Mutating a nanobody against an FeS cluster biogenesis protein

The target is an FeS cluster biogenesis domain-containing protein from Thermoactinomycetaceae: MEIQVTGPAAKALRSKQGSETVAWRLAAVHAGCGCGEDLLFEMERDHPRPDDVWLKAEGIPFLIDPHSRSYLDRKLVVDYCEERGTFTLKSDSQIYRSHIRL

The starting binder is a nanobody, numbered sequentially like the target: DVQLVESGGGLVHPGGSLRLSCAASGRTPSNSVMGWFRQAPGKDREFVAAIFWDDGSTYYADSVQGRFTISRDNDKNSVYLQMNSLKPEDTAVYYCAARRLIYGSDDSGYKIYWGRGTQVTVSS

Here is the predicted structure of the unmutated complex.
Amino acid sequence: MEIQVTGPAAKALRSKQGSETVAWRLAAVHAGCGCGEDLLFEMERDHPRPDDVWLKAEGIPFLIDPHSRSYLDRKLVVDYCEERGTFTLKSDSQIYRSHIRL
Amino acid sequence: DVQLVESGGGLVHPGGSLRLSCAASGRTPSNSVMGWFRQAPGKDREFVAAIFWDDGSTYYADSVQGRFTISRDNDKNSVYLQMNSLKPEDTAVYYCAARRLIYGSDDSGYKIYWGRGTQVTVSS
């Protein structure tokens, strides 16, 4: 599994972390009726958990729990639209979540 | 397989200091992340600090930022946690952990290594 962070996304993420290193959690969360078919994907600041998988791109650490890892493709992309001020989490085959505001 | 051995725990008064050590068996790969978790009685194991072996960068939990310092010694394959200004809420078993950063599509055989833990007690 690997993650690519585009140039604009790296710049935007670094502006959010200030002088301290911040880890970003990528998570698949069940939503809606709770039947488990509706998944939302999130990117948010978090601290490591004991069983997290750690990734690093552009000097930025990312955390993925084992459950969420099963729903994500092996190659991820974090992109940023400067005009909208929002992030997109995607792969080659699908967009997991767009319009992410951090 | 990697074995991790912690040392340096003990009893200390509030405001005191301790230095924890974690020695790893064999050479630590350059893509390793080593660090510390802790578990207080009745609570889940929580993150304390980590050091990235590739560039020496560090990362801390908010609750210990500014009081704890993680460092490494490549020649001894060891990680240290300097704990200053200790508080009763820092009382826990401290576990050394080691894992690898995943760089690319091959993550087969990914494993997290844990030490047996060392007790830290902060009590007046």
């Amino acid at each position: 599994m690997e993650i690519q962070v585009t140039g604009p996304a790296a710049k935007a993420l670094r502006s959010k972390q200030g002088s301290e290193t911040v880890a970003w959690r990528l998570a698949a969360v069940h939503a809606g009726c709770g039947c488990g078919e509706d998944l939302l994907f999130e990117m948010e600041r978090d601290h490591p958990r004991p069983d997290d998988v750690w990734l690093k791109a552009e000097g930025i650490p990312f955390l993925i729990d084992p459950h969420s890892r099963s729903y994500l493709d092996r190659k991820l992309v974090v992109d940023y639209c400067e005009e909208r001020g929002t992030f997109t989490l995607k792969s080659d085959s699908q967009i997991y979540r767009s319009h992410i505001r951090l | 397989d990697v074995q991790l051995v912690e040392s340096g725990g003990g009893l200390v008064h509030p405001g005191g200091s301790l230095r924890l050590s974690c020695a790893a068996s064999g050479r630590t790969p350059s893509n390793s992340v080593m660090g510390w978790f802790r578990q207080a009685p009745g609570k889940d194991r929580e993150f304390v600090a980590a050091i990235f072996w590739d560039d020496g960068s560090t990362y801390y939990a908010d609750s210990v930022q500014g009081r704890f310092t993680i460092s490494r010694d490549n020649d001894k394959n060891s990680v240290y946690l300097q704990m200053n200004s200790l508080k009763p809420e820092d009382t826990a078993v401290y576990y050394c952990a080691a894992r690898r950063l995943i760089y690319g599509s091959d993550d087969s055989g990914y494993k997290i290594y844990w030490g047996r833990g060392t007790q830290v007690t902060v009590s007046s």

All structures and outcomes here are computed predictions, untested by experiment.

How does the binder respond to p.Arg99Tyr/p.Ile102Met? It ranks higher, and this mutant becomes the running best. In CDR3, Tyr99 keeps arginine's hydrogen bond to the target's Pro50 backbone and its contact with Trp54, drops the bond to Asp52, and rests against Pro50. Met102 reaches target Arg69 but loses a backbone bond to Trp54. An aromatic ring plausibly suits proline and tryptophan, though either mutation could explain the gain.

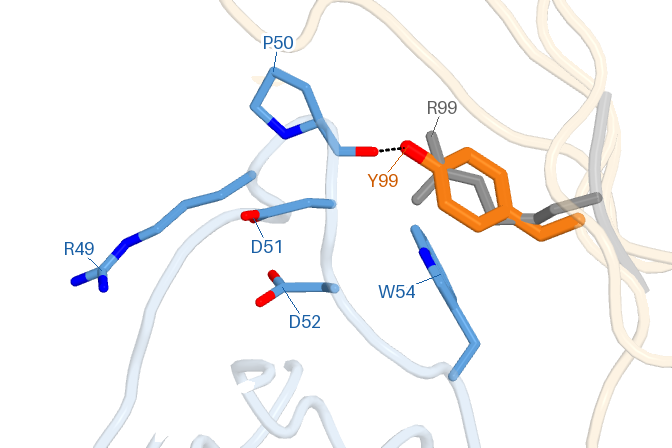
Binder p.Arg99Tyr, old side chain gray and new orange, beside target Pro50, Asp52 and Trp54 in blue. These views use one predicted model apiece and draw its polar contacts as dashes; the description keeps to bonds found in a majority of the models.

What does p.Ser32Thr/p.Leu101Met do? The mutant ranks higher, so both mutations carry forward. CDR1 position 32 has no lasting contact either way, while Met101 touches target Lys56 as well as Trp54. Binder Tyr99 gains a bond to the target's Arg49 backbone and Met102 recovers its bond to Trp54, suggesting a better seated loop.

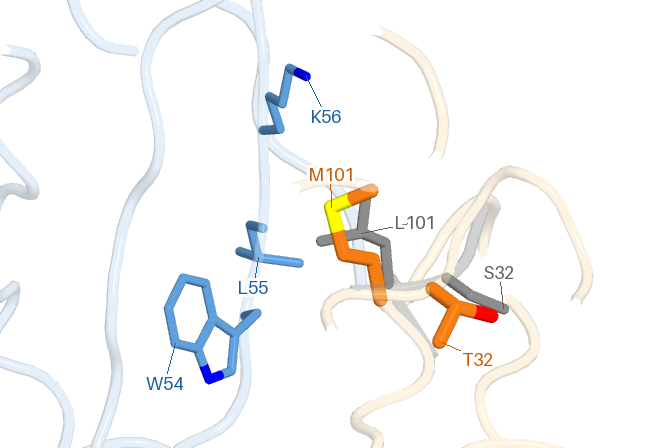
Binder p.Leu101Met/p.Ser32Thr with target Trp54, Leu55 and Lys56.

Where does p.Tyr99Leu/p.Tyr110His rank? Far lower than the running best. Leu99 retains target Trp54 but lets go of Arg49 and Pro50. His110, also in CDR3, gives up tyrosine's bond to the target's Asp52 backbone and its contact with Val53. Both replacements may be too short.

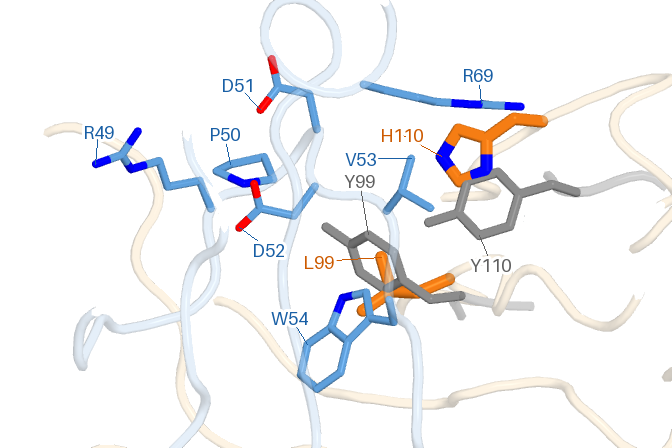
Binder p.Tyr99Leu/p.Tyr110His with target Arg49 through Trp54 and Arg69.

What comes of p.Gly104Asp/p.Ser105Asp in CDR3? The rank is about level, and the running best stays. Backbone bonds to target Met1, Glu2 and Arg74 disappear, while binder Phe47 and Ala50 meet target Trp54. The lost bonds may be dispensable, or offset by that packing.

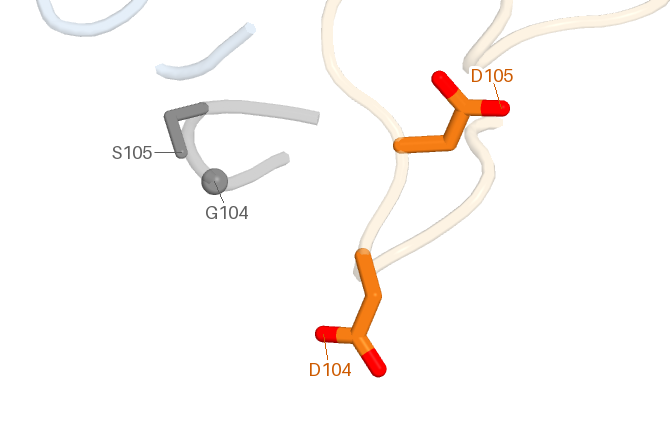
Binder p.Gly104Asp/p.Ser105Asp, with the old binder laid onto the new pose and no target residue near enough to draw.

How does p.Tyr99Phe/p.Tyr110His fare? It ranks lower. Phe99 still meets target Trp54, but lacks the hydroxyl to bond with the Arg49 and Pro50 backbone. His110 keeps target Val53 without the bond to Asp52. Aromatic rings alone seem insufficient at one or both positions.

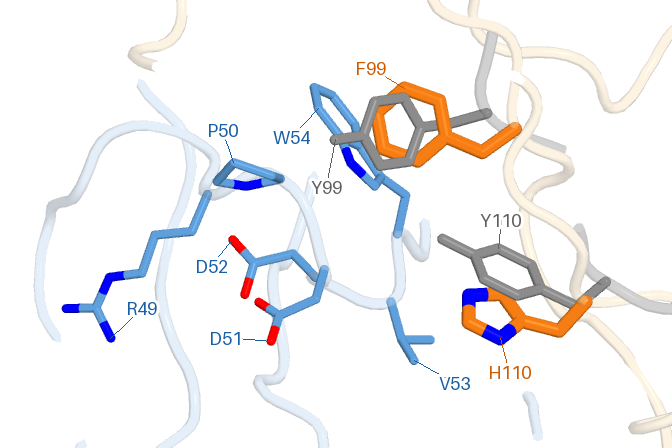
Binder p.Tyr99Phe/p.Tyr110His with target Arg49 through Trp54.

What happens with p.Phe52Gln/p.Gly104Arg? This pair ranks lower. In CDR2, Phe52 lies against target Trp54, Lys56 and Pro61, whereas glutamine only hydrogen-bonds to Lys56, and binder Asp54 loses its salt bridge to that lysine. Arg104 merely grazes target Met1 and Glu2, glycine's bonding partners. Lost nonpolar coverage is a likely cost.

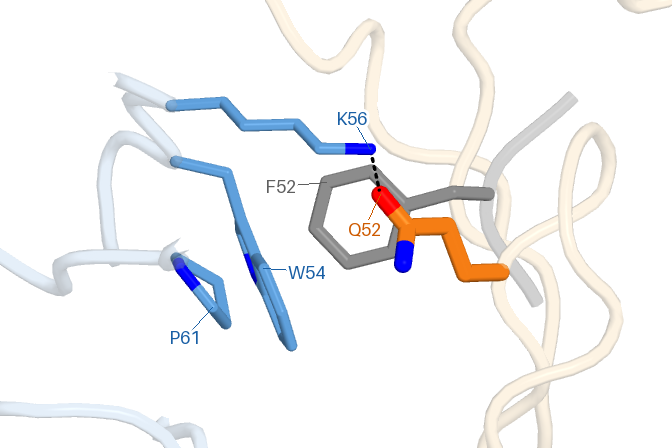
Binder p.Phe52Gln with target Trp54, Lys56 and Pro61.

How does p.Tyr103Asp/p.Asp107Pro/p.Tyr110Val compare? It ranks far lower. Position 103 only skims target Met1 before and after. Pro107 cannot replace aspartate's salt bridge to target Arg69, and Val110 keeps Val53 but cannot bond to Asp52. These polar losses may matter, as may proline's constraint on CDR3.

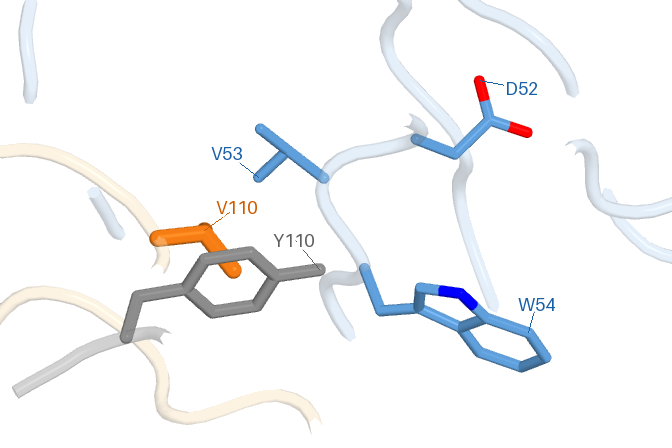
Binder p.Tyr110Val with target Asp52, Val53 and Trp54.

What follows from p.Ser105Arg/p.Tyr110Asn? A far lower rank. Arg105 preserves the backbone bond to target Arg74, but Asn110 leaves Asp52 and Val53. Binder Tyr99 also trades target Arg49 and Pro50 for a bond to the Trp54 backbone, so the disturbance appears to spread along the loop.

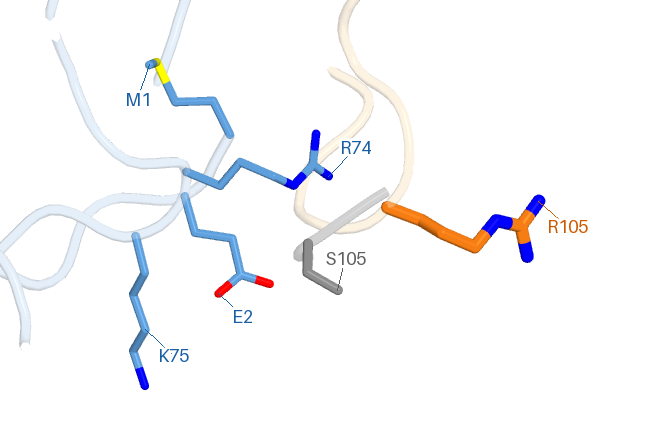
Binder p.Ser105Arg with target Met1, Glu2, Arg74 and Lys75.

Where does p.Val33Leu/p.Met102Phe/p.Asp107Trp land? It ranks far lower. Leu33 in CDR1 meets target Trp54 as valine does. Phe102 loses methionine's contacts with target Met1, Val53, Leu55 and Arg69, along with the backbone bond to Trp54. Trp107 touches target Met1 and Arg69 and makes a backbone bond, but forfeits the salt bridge. Added bulk and lost charge could both contribute.

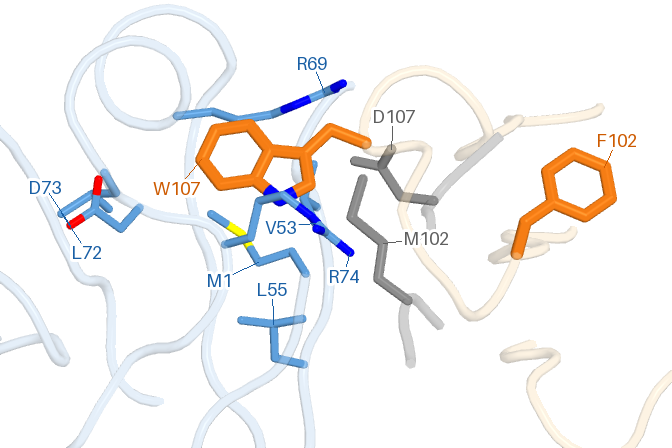
Binder p.Asp107Trp/p.Met102Phe with target Met1, Val53, Leu55 and Arg69.

What about p.Thr58Leu/p.Tyr99Met/p.Gly104Leu? The mutant ranks far lower. CDR2 position 58 remains at the fringe of target Thr21. Met99 holds target Trp54 but neither Arg49 nor Pro50, and Leu104 loses the bonds to Met1 and Glu2. Since losing the latter bonds is tolerated in an earlier mutant, position 99 is the stronger suspect.

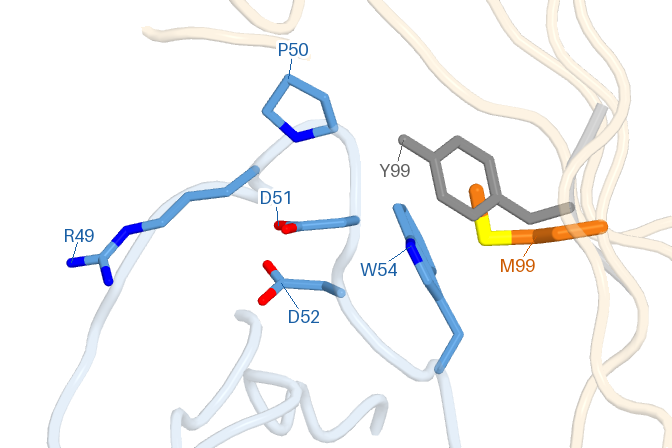
Binder p.Tyr99Met with target Arg49, Pro50 and Trp54.

How does p.Met101Pro/p.Ser105Gly turn out? It ranks far lower. Pro101 abandons target Trp54 and Lys56, Gly105 releases Arg74, and binder Tyr99 comes away from target Arg49 and Pro50. A rigid proline and a flexible glycine probably reshape CDR3.

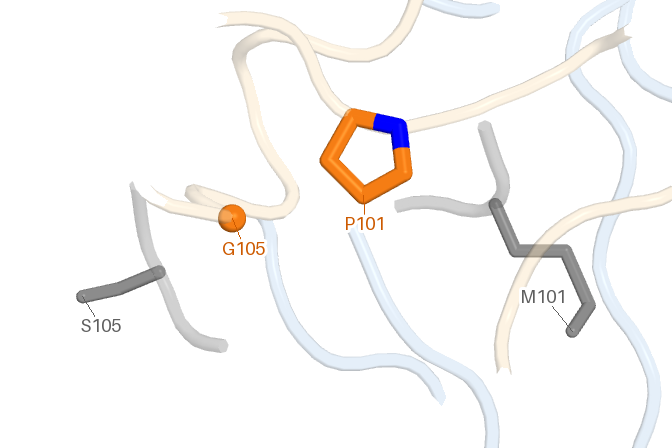
Binder p.Met101Pro/p.Ser105Gly, with the old binder overlaid on the new pose and no target residue within drawing range.

What is the effect of p.Ala50Gly/p.Ser57Asn/p.Asp107Val? The design ranks far lower. The CDR2 mutations remove only glancing contacts with target Trp54 and Lys56. Val107 touches target Arg69 without pairing with its charge, and binder Met102 loses target Met1 and Arg69. The missing salt bridge is a plausible cause, though it is not isolated.

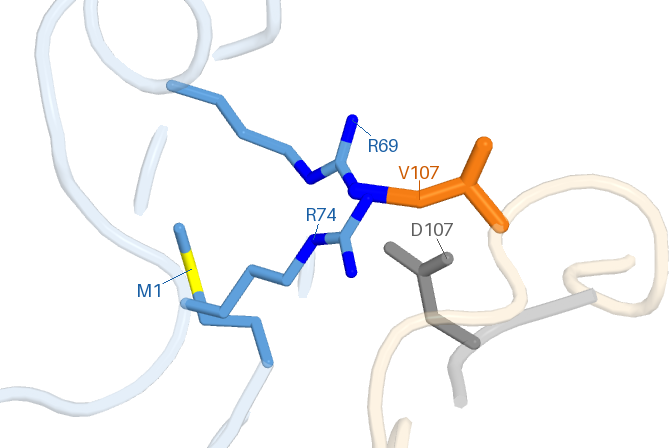
Binder p.Asp107Val with target Met1, Arg69 and Arg74.

Where does p.Ser105Gln/p.Asp107Tyr/p.Ile112Phe rank? Far lower. Gln105 exchanges a backbone bond to target Arg74 for simple contact, and Phe112 meets Asp51 as isoleucine does. Tyr107 lies against target Met1 and Arg69, which seems a poor substitute for a salt bridge. Binder Tyr99 also loses target Arg49 and Pro50.

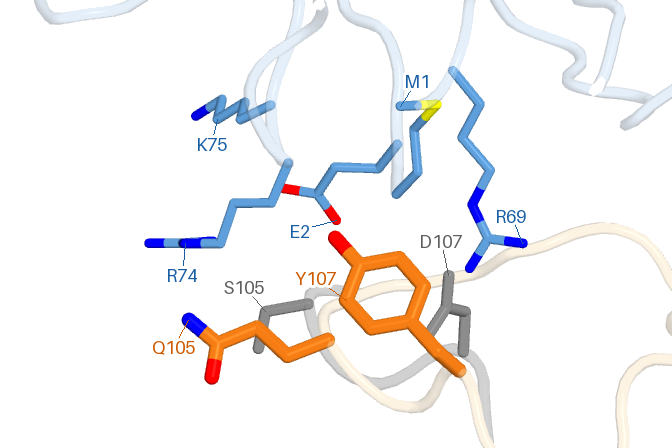
Binder p.Asp107Tyr/p.Ser105Gln with target Met1, Arg69 and Arg74.

What happens with p.Met101Leu/p.Met102Gly/p.Gly104Ala? This mutant ranks higher and becomes the running best. Leu101 adds target Leu55 to Trp54 and Lys56. Gly102 sheds methionine's side-chain contacts but pairs its backbone with target Met1 as well as Trp54. Ala104 trades bonds to target Met1 and Glu2 for contact with Arg69. The loop apparently settles differently, enough to outweigh binder Tyr110 losing target Asp52 and Val53, but no single mutation can be credited.

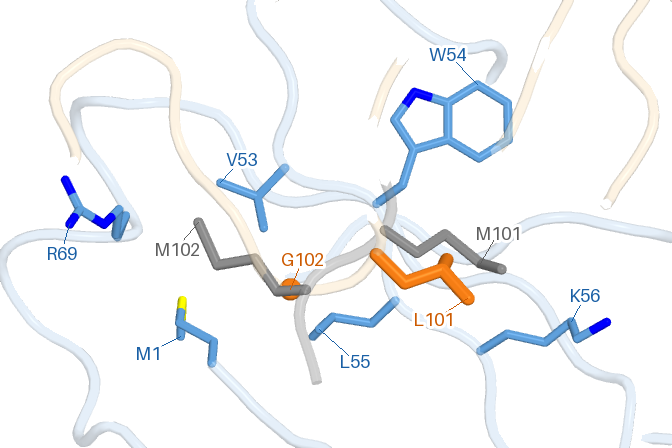
Binder p.Met102Gly/p.Met101Leu with target Met1, Trp54, Leu55 and Lys56.

How does p.Ser57Thr/p.Tyr99Ile/p.Tyr103Phe fare? It ranks lower than the new running best. Positions 57 and 103 remain peripheral. Ile99 keeps target Trp54 but neither touches nor bonds to Pro50, the likeliest reason for the drop.

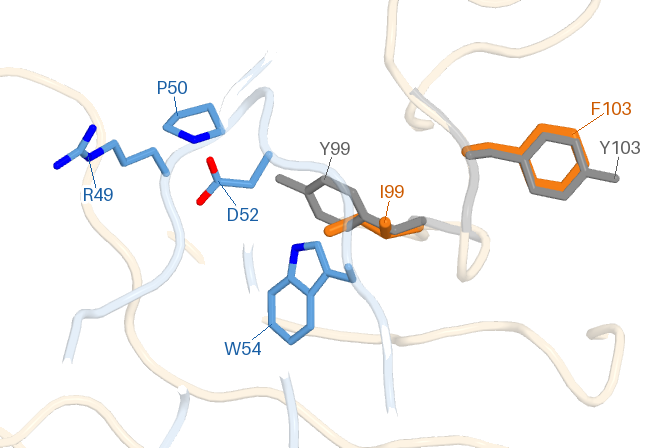
Binder p.Tyr99Ile/p.Tyr103Phe with target Arg49, Pro50, Asp52 and Trp54.

What does p.Tyr99Ala/p.Ile112Gly bring? A lower rank. Ala99 no longer reaches target Pro50 or Trp54, and Gly112 loses Asp51. Trimming both side chains presumably leaves this target loop poorly covered.

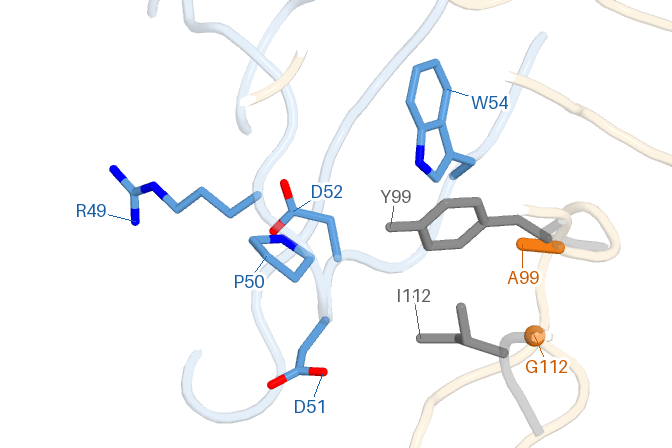
Binder p.Tyr99Ala/p.Ile112Gly with target Pro50, Asp51 and Trp54.

How does p.Tyr99Glu/p.Gly102Arg/p.Asp106Arg compare? It ranks far lower, and the pose shifts. Glu99 leaves target Pro50 for Val53 and the Trp54 backbone, while Arg102 loses glycine's backbone pairing with target Met1 and Trp54. Arg106 reverses a charge that forms a salt bridge with target Arg69 in the running best. Any of these could unseat CDR3.

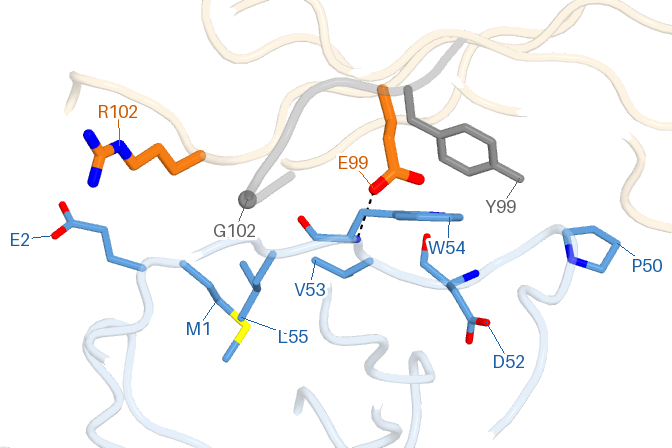
Binder p.Tyr99Glu/p.Gly102Arg with target Met1, Pro50, Val53 and Trp54.

The best design overall carries p.Ser32Thr/p.Arg99Tyr/p.Ile102Gly/p.Gly104Ala, with position 101 back at leucine. It ranks far higher than the start, and its interface is predicted with confidence: DVQLVESGGGLVHPGGSLRLSCAASGRTPSNTVMGWFRQAPGKDREFVAAIFWDDGSTYYADSVQGRFTISRDNDKNSVYLQMNSLKPEDTAVYYCAAYRLGYASDDSGYKIYWGRGTQVTVSS

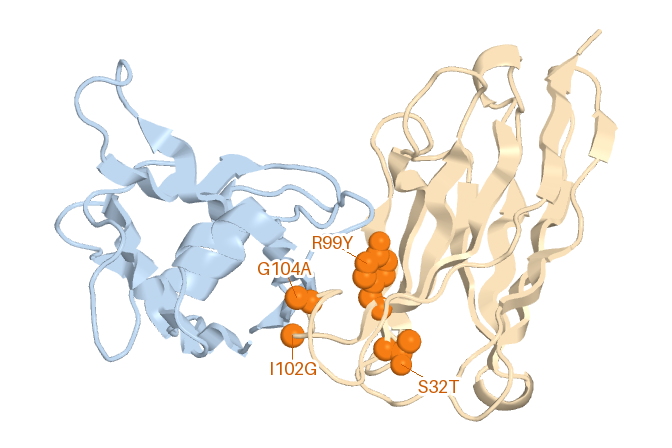
The final complex, target pale blue and binder pale orange, with side chains that differ from the start as orange spheres.

The predictions favor a binder that surrounds target Trp54 with nonpolar and aromatic side chains, here Val33, Phe47, Ala50, Phe52, Tyr99 and Leu101. Binder Phe37, Tyr59, Ile112 and Trp114 cover the target's loop around Pro48 and Pro50. Tyrosine is favored at binder position 99, apparently because it offers that loop both a ring and a hydrogen bond. Position 101 accepts leucine or methionine, and Gly102 with Ala104 suits backbone pairing with target Met1 and Trp54. Acidic residues complete the interface: binder Asp54 and Asp55 face target Lys56, and binder Asp106 and Asp107 face target Arg69.

The predictions disfavor replacing binder Tyr99, Phe52 or Asp107, placing proline at 101, or putting phenylalanine or arginine at 102. Mutants replacing Tyr110 also rank lower, although it makes no steady contact in the final design. Because every mutant combines mutations, these preferences are inferences, firmest for keeping the binder's Tyr99 and Asp107.